# Nanobody substitutions against a Cro/C1-type helix-turn-helix domain

The target was a Cro/C1-type helix-turn-helix domain from Eubacteriales.

Target sequence: MRYRLKEARLKRQLTQQEVATYIGISQRNYCDIERNKSNPSWTVAQRLENFFGVPASELLAEGEEEPV

Starting nanobody, numbered sequentially along the chain: EVQLVESGGGLVQPGGSLTLSCAASGSISNADVMAWYRQAPGKKRELVAGIISDGTANYMDSVKGRFTISRDNAKNSVYLQMNSLRAEDTAVYYCTAIYIDRRLRSMTYYWGQGTLVTVSS

Co-folded model of the target and the binder:
């Protein structure tokens, strides 16, 4: 789970579908990226950084996860 | 200030088609995202379709293959072609234009007033 990406989305009160739509990728692709089941392309990583205003390296970091 | 005006709503039979239009009034640059939302009575507003500035479109699952979103950047307009309409598509449809300010790390939404689509036999 990419916790920082999930947290950035939830702070804006957006669904996965909304983020996917706003950055121009499928909802399935976004869901897999957020769950750390796939890595975004360079282009998609830049779209995420531009959308959230947070460095992609931070958003996509695999690290500390809080229990669900 | 930007105002969005929807048109094209109405009453249609199941299986029918409608085209929704949304035009921006005022002087604006192209929005980063243009989208259609809908809200049926007693239900939450939901994203139907969106299109980014390069023309990449996304749809909710229930409308894929039936609805097509498009935009005309020269006219600051977005369109939703709705085919094979079903009763569950009945809702007020809202156009939105979304501007992303990367410097301020913020988003500005402009919303239309809505256009009613009723699908009834």
């Amino acid at each position: 789970m990419r916790y920082r990406l999930k947290e950035a989305r939830l702070k804006r009160q957006l669904t996965q579908q909304e983020v996917a739509t706003y950055i121009g990728i499928s909802q399935r692709n976004y869901c897999d990226i957020e769950r750390n089941k796939s890595n975004p392309s360079w282009t998609v990583a830049q779209r995420l950084e531009n959308f959230f205003g947070v460095p992609a390296s931070e958003l996509l970091a695999e690290g500390e996860e809080e229990p669900v | 200030e930007v105002q969005l005006v929807e048109s094209g709503g109405g009453l249609v039979q199941p299986g029918g088609s409608l085209t929704l239009s949304c035009a921006a009034s005022g002087s604006i640059s192209n929005a980063d995202v243009m989208a259609w939302y809908r809200q049926a009575p007693g239900k939450k507003r939901e994203l139907v379709a969106g299109i980014i500035s390069d023309g990449t479109a996304n749809y909710m699952d229930s409308v894929k293959g039936r609805f097509t979103i498009s935009r005309d950047n020269a006219k600051n307009s977005v369109y939703l072609q709705m085919n094979s309409l079903r009763a569950e598509d009945t809702a007020v449809y809202y156009c939105t234009a979304i501007y992303i300010d990367r410097r301020l790390r913020s988003m500005t939404y402009y919303w239309g007033q809505g256009t009613l689509v009723t699908v009834s036999s």

All structures were modeled, and the effects on binding are computed estimates that have not been tested experimentally.

## CDR3 beside target residues N50 to G53

The CDR3 substitution I100E was predicted to impair binding relative to the starting design. Binder I100 had rested against target F51, whereas the glutamate variant could not be placed reliably on the target. A carboxylate is probably a poor partner for this aromatic surface, since it would shed water without meeting an opposite charge.

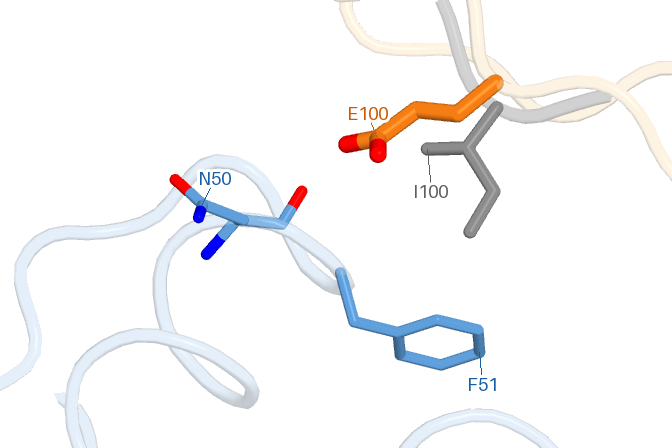
I100E overlaid on the earlier pose near target N50 and F51, with the old side chain in gray, the new one in orange and target residues in blue. Here and below, any dashes link polar atoms that lie close in one sampled model; the text counts only contacts that most of the models share.

A variant combining R102N, R105W and Y109F in CDR3 ranked about level with the starting design and was not kept. Binder N102 lay against target N50, as the arginine had. At binder position 105, the packing and backbone hydrogen bond moved from target G53 to F52. Binder F109 settled against target Y22, which Y109 had only grazed. Each substitution may have been harmless, or gains and losses may have canceled.

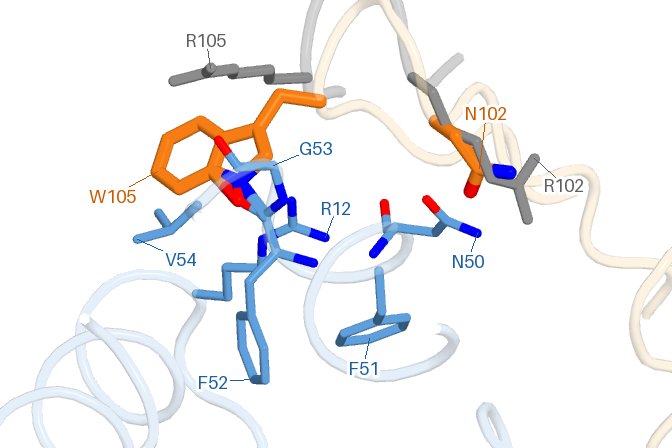
R105W and R102N beside target R12 and the stretch from N50 to V54.

R102K alone left predicted binding essentially unchanged. Lysine preserved both the positive charge and the contact with target N50, suggesting that arginine's guanidinium group was dispensable in this pose.

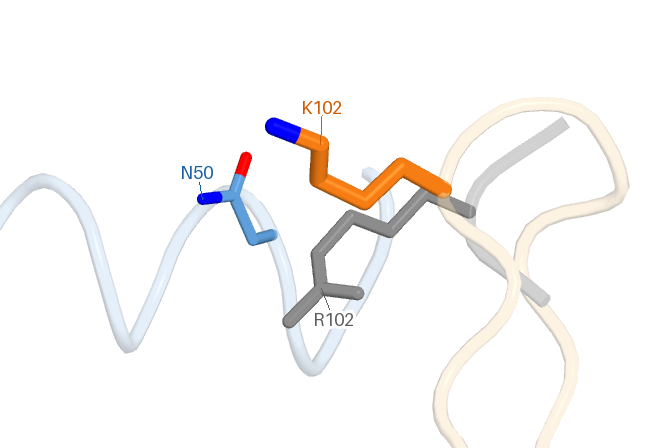
R102K next to target N50.

## CDR1 and CDR2 around target Y22 and G24

The calculation disfavored V33L in CDR1. Binder V33 had sat against target Y22, and no dependable binding arrangement emerged with leucine. Both side chains are hydrophobic, so the likelier difficulty was shape: leucine reaches farther and may have crowded the ring.

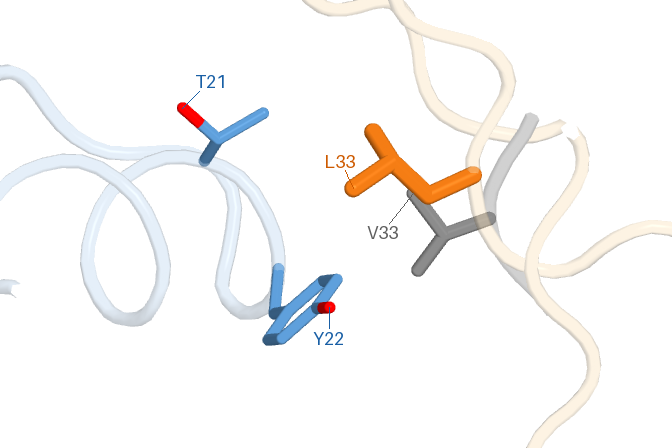
V33L beside target T21 and Y22.

T56A in CDR2 was expected to make little difference to affinity and was not adopted. Alanine maintained threonine's contact with target G24, and elsewhere binder Y109 came to rest on target Y22. The threonine hydroxyl appeared to contribute little.

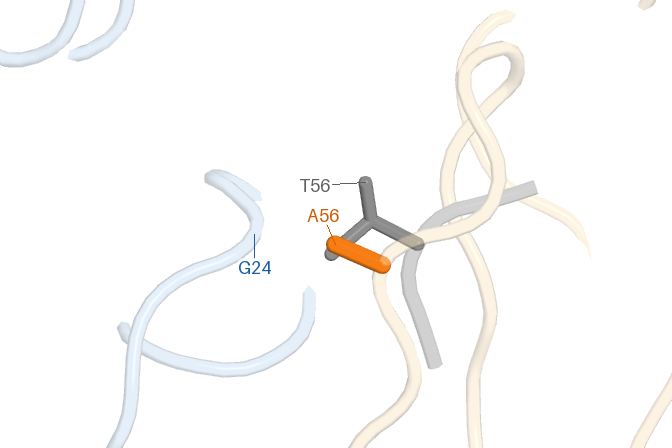
T56A next to target G24.

With I52A, also in CDR2, the nanobody was predicted to bind more weakly. Binder I52 had covered target G24, and the variant's placement was uncertain. Because glycine has no side chain to offer, the binder must supply the bulk for close packing, and alanine was plausibly too short.

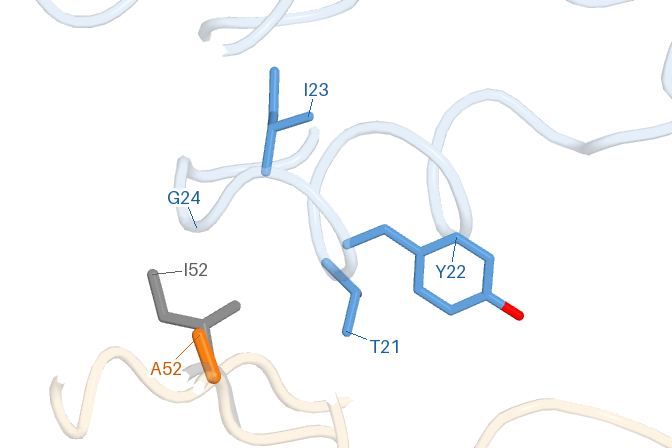
I52A overlaid on the earlier pose, with target T21, Y22, I23 and G24.

## The middle of CDR3

R105T ranked worse than the starting design. Binder R105 had lain against target G53 and hydrogen-bonded to its backbone, but the threonine variant gave no trustworthy pose. Since tryptophan had reached the neighboring backbone in the earlier combination, this position may have needed a long hydrogen-bond donor more than a positive charge.

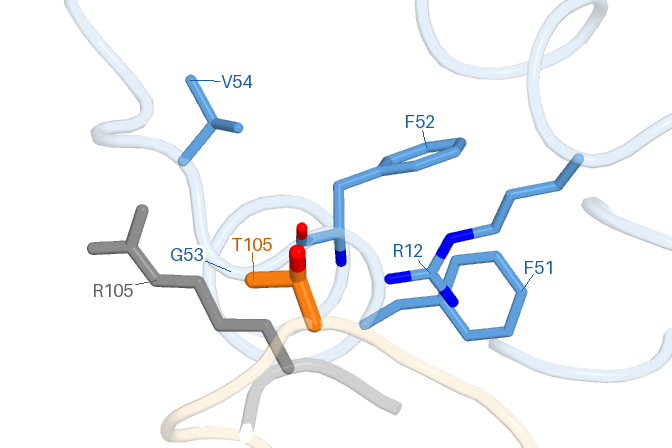
R105T overlaid on the earlier pose, with target R12 and F51 through V54.

The calculation was indifferent to R102H. Histidine stayed against target N50 and added a hydrogen bond to it, while binder Y109 gained contact with target Y22. The new bond may simply have replaced one to water. The starting design remained the running best.

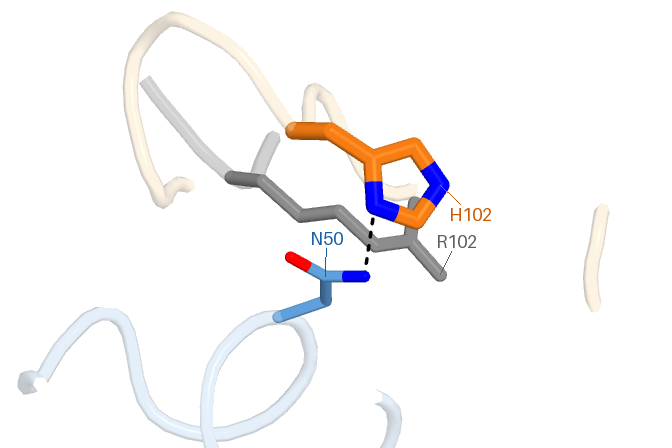
R102H beside target N50, with the old binder overlaid on the new pose.

## CDR2 and CDR3 around target R12, Y22 and F51

Together, T56V in CDR2 and M107R and Y109M in CDR3 were predicted to improve binding greatly, and this variant became the running best. Binder V56 kept the contact with target G24, and M109 only brushed target Y22, much like the tyrosine before it. The clearest change was at binder position 107. Methionine had contacted target Y22 and F51, whereas arginine lay along target R12 and F51 and hydrogen-bonded to the F51 backbone. These contacts may have outweighed repulsion from the positive R12, but the gain could not be assigned to any single substitution.

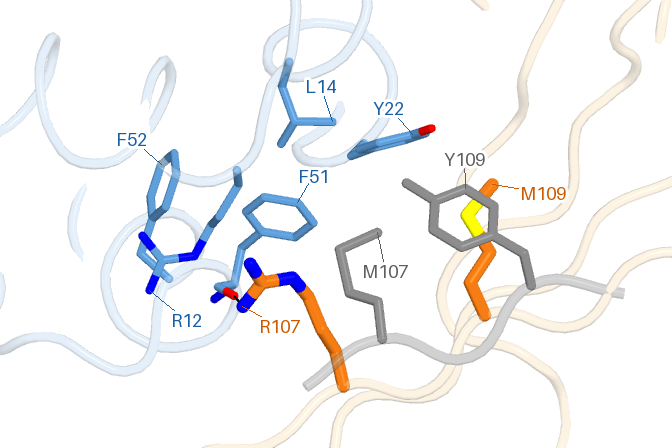
M107R and Y109M among target R12, L14, Y22, F51 and F52.

Adding M109R was expected to enhance affinity, and it was carried forward. Where methionine had scarcely reached target Y22, arginine formed a hydrogen bond to it, and binder I52 also picked up contact with target I23. A long side chain ending in hydrogen-bond donors seemed well suited to reaching this tyrosine.

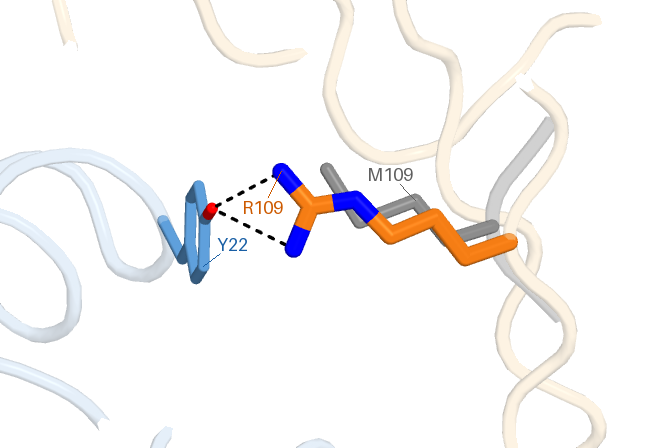
M109R next to target Y22.

The combination of G50W in CDR2 with I100Y and R102E in CDR3 ranked far worse than the running best. Beforehand, binder G50 had skimmed target T21, I100 had packed against target N50 and F51, and R102 had met target N50. Afterward, the complex could not be modeled with confidence. Tryptophan may not have fitted where glycine already approached the target, although the larger ring at 100 or the charge reversal at 102 could also have been responsible.

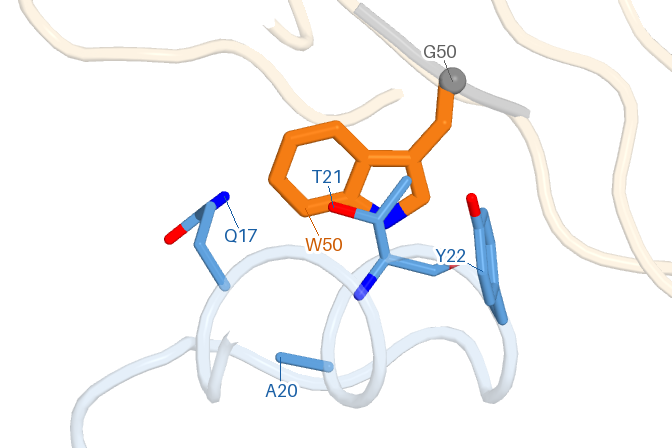
G50W overlaid on the earlier pose, with target Q17, A20, T21 and Y22.

R107I was predicted to reduce affinity. In the running best, binder R107 lay against both R12 and F51 of the target, while isoleucine touched only F51. Removing the nearby like charge apparently did not make up for the reach lost with a shorter, branched side chain.

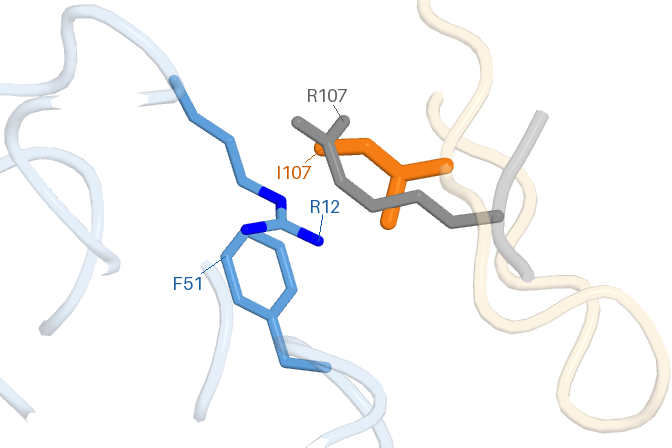
R107I beside target R12 and F51.

R107E was strongly disfavored by the calculation. Glutamate might in principle have paired with target R12, yet arginine's contacts with target R12 and F51 gave way to an undetermined pose. Packing surface probably mattered more here than charge complementarity, and a carboxylate beside target F51 may have been costly, as suspected for I100E.

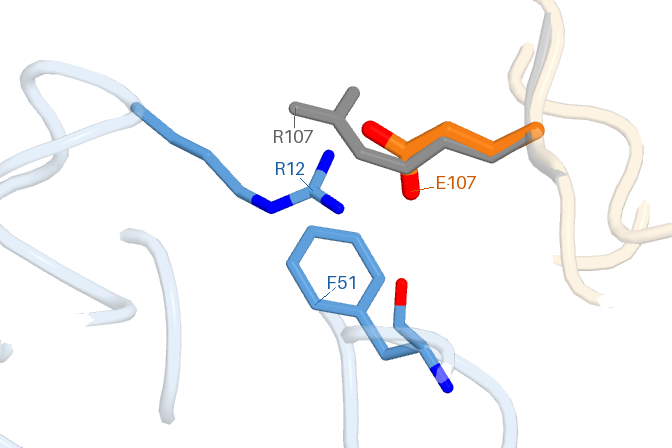
R107E overlaid on the earlier pose, with target R12 and F51.

The R109L variant was predicted to bind more weakly. It lost the hydrogen bond to target Y22, and leucine found no lasting contact in its place. Like the comparison with methionine, this suggested that an aliphatic side chain could not replace arginine's polar tip.

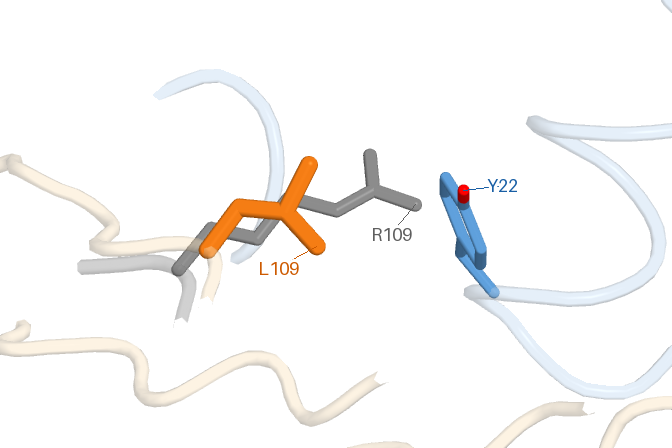
R109L next to target Y22.

The calculation favored R107W, which became part of the running best. Tryptophan retained arginine's packing against target R12 and F51, extended it to L14 and F52, and hydrogen-bonded to the F51 backbone. The broad, neutral indole likely suited this site because it could cover hydrophobic residues and donate a hydrogen bond without repelling target R12.

The pose shifted as well. Binder V33 gained contact with target F51, and binder A35 and L47 with target Y22. Meanwhile, binder L47 left target Q17, and binder I52 left target I23 and G24, so the benefit may not have been purely local.

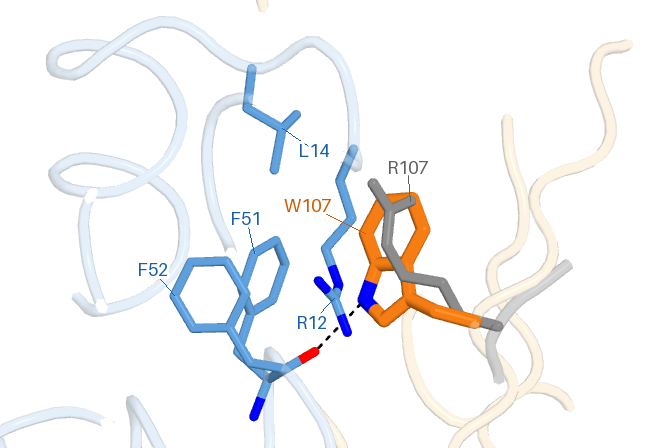
R107W among target R12, L14, F51 and F52, with the old binder overlaid on the new pose.

Combining I52T and N58A in CDR2 with R109E in CDR3 was predicted to impair binding severely. In the shifted pose, binder I52 had leaned on target R47, N58 had touched target G24 and hydrogen-bonded to the backbone of target Y22, and R109 had also bonded to that tyrosine. No reliable pose was found for the variant. Alanine lacks asparagine's amide and glutamate lacks arginine's donors, so a poorer hold on target Y22 was plausible, but the individual effects were not separated.

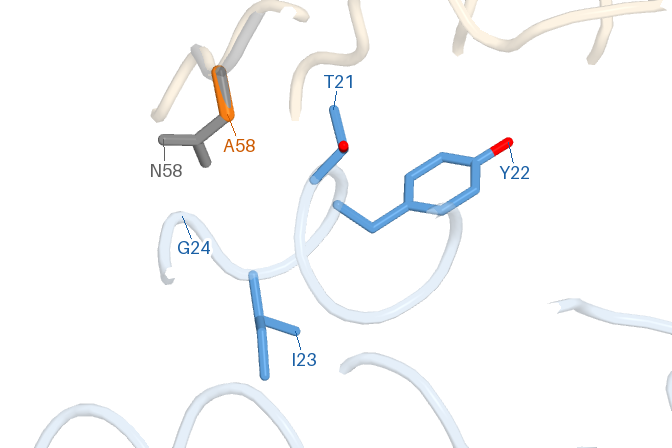
N58A overlaid on the earlier pose, with target T21, Y22, I23 and G24.

## The whole interface

The best design overall carried T56V, M107W and Y109R relative to the start. It ranked far better than the starting nanobody, and its interface was predicted with confidence.

Final sequence: EVQLVESGGGLVQPGGSLTLSCAASGSISNADVMAWYRQAPGKKRELVAGIISDGVANYMDSVKGRFTISRDNAKNSVYLQMNSLRAEDTAVYYCTAIYIDRRLRSWTRYWGQGTLVTVSS

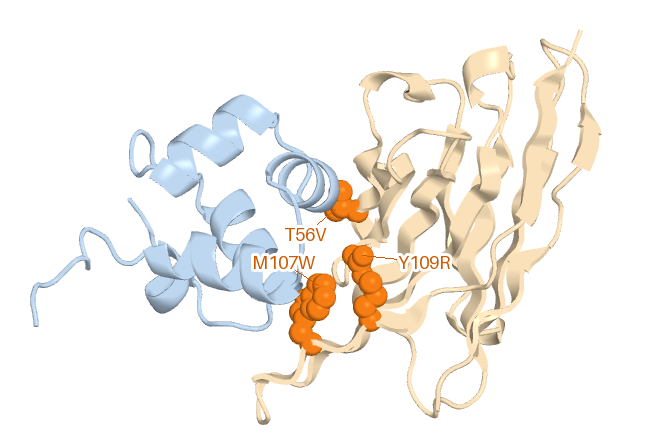
The final complex, with the target in pale blue, the binder in pale orange and the side chains that differ from the start as orange spheres.

The predictions favored a binder that surrounded target Y22 and F51 with both packing and hydrogen bonds. The clearest preferences were for tryptophan at binder position 107, spanning target R12, L14, F51 and F52, and for a long donor such as arginine at 109, reaching target Y22. Compact V33 and hydrophobic I100 on the binder supported this patch, and position 52 fared better with isoleucine than with alanine.

Binder framework residues also took part, with Y37 hydrogen-bonding to target E18 and Y22 and L47 packing alongside. In CDR2, D54 formed a salt bridge with target R47, and N58 bonded to the target backbone. None of these was varied alone. Binder positions 56 and 102 tolerated several side chains, although that was before the final pose, in which binder R102 and R105 formed salt bridges with target E49 and E58, respectively.

The predictions argued against glutamate at binder positions 100 or 107, leucine at 33, short side chains at 52 or 105, and aliphatic replacements for arginine at 107 or 109. Tryptophan at 50 and alanine at 58 remained suspect, having been disfavored only in combinations. Beside target R12, the calculation favored reach and broad packing over an opposite charge.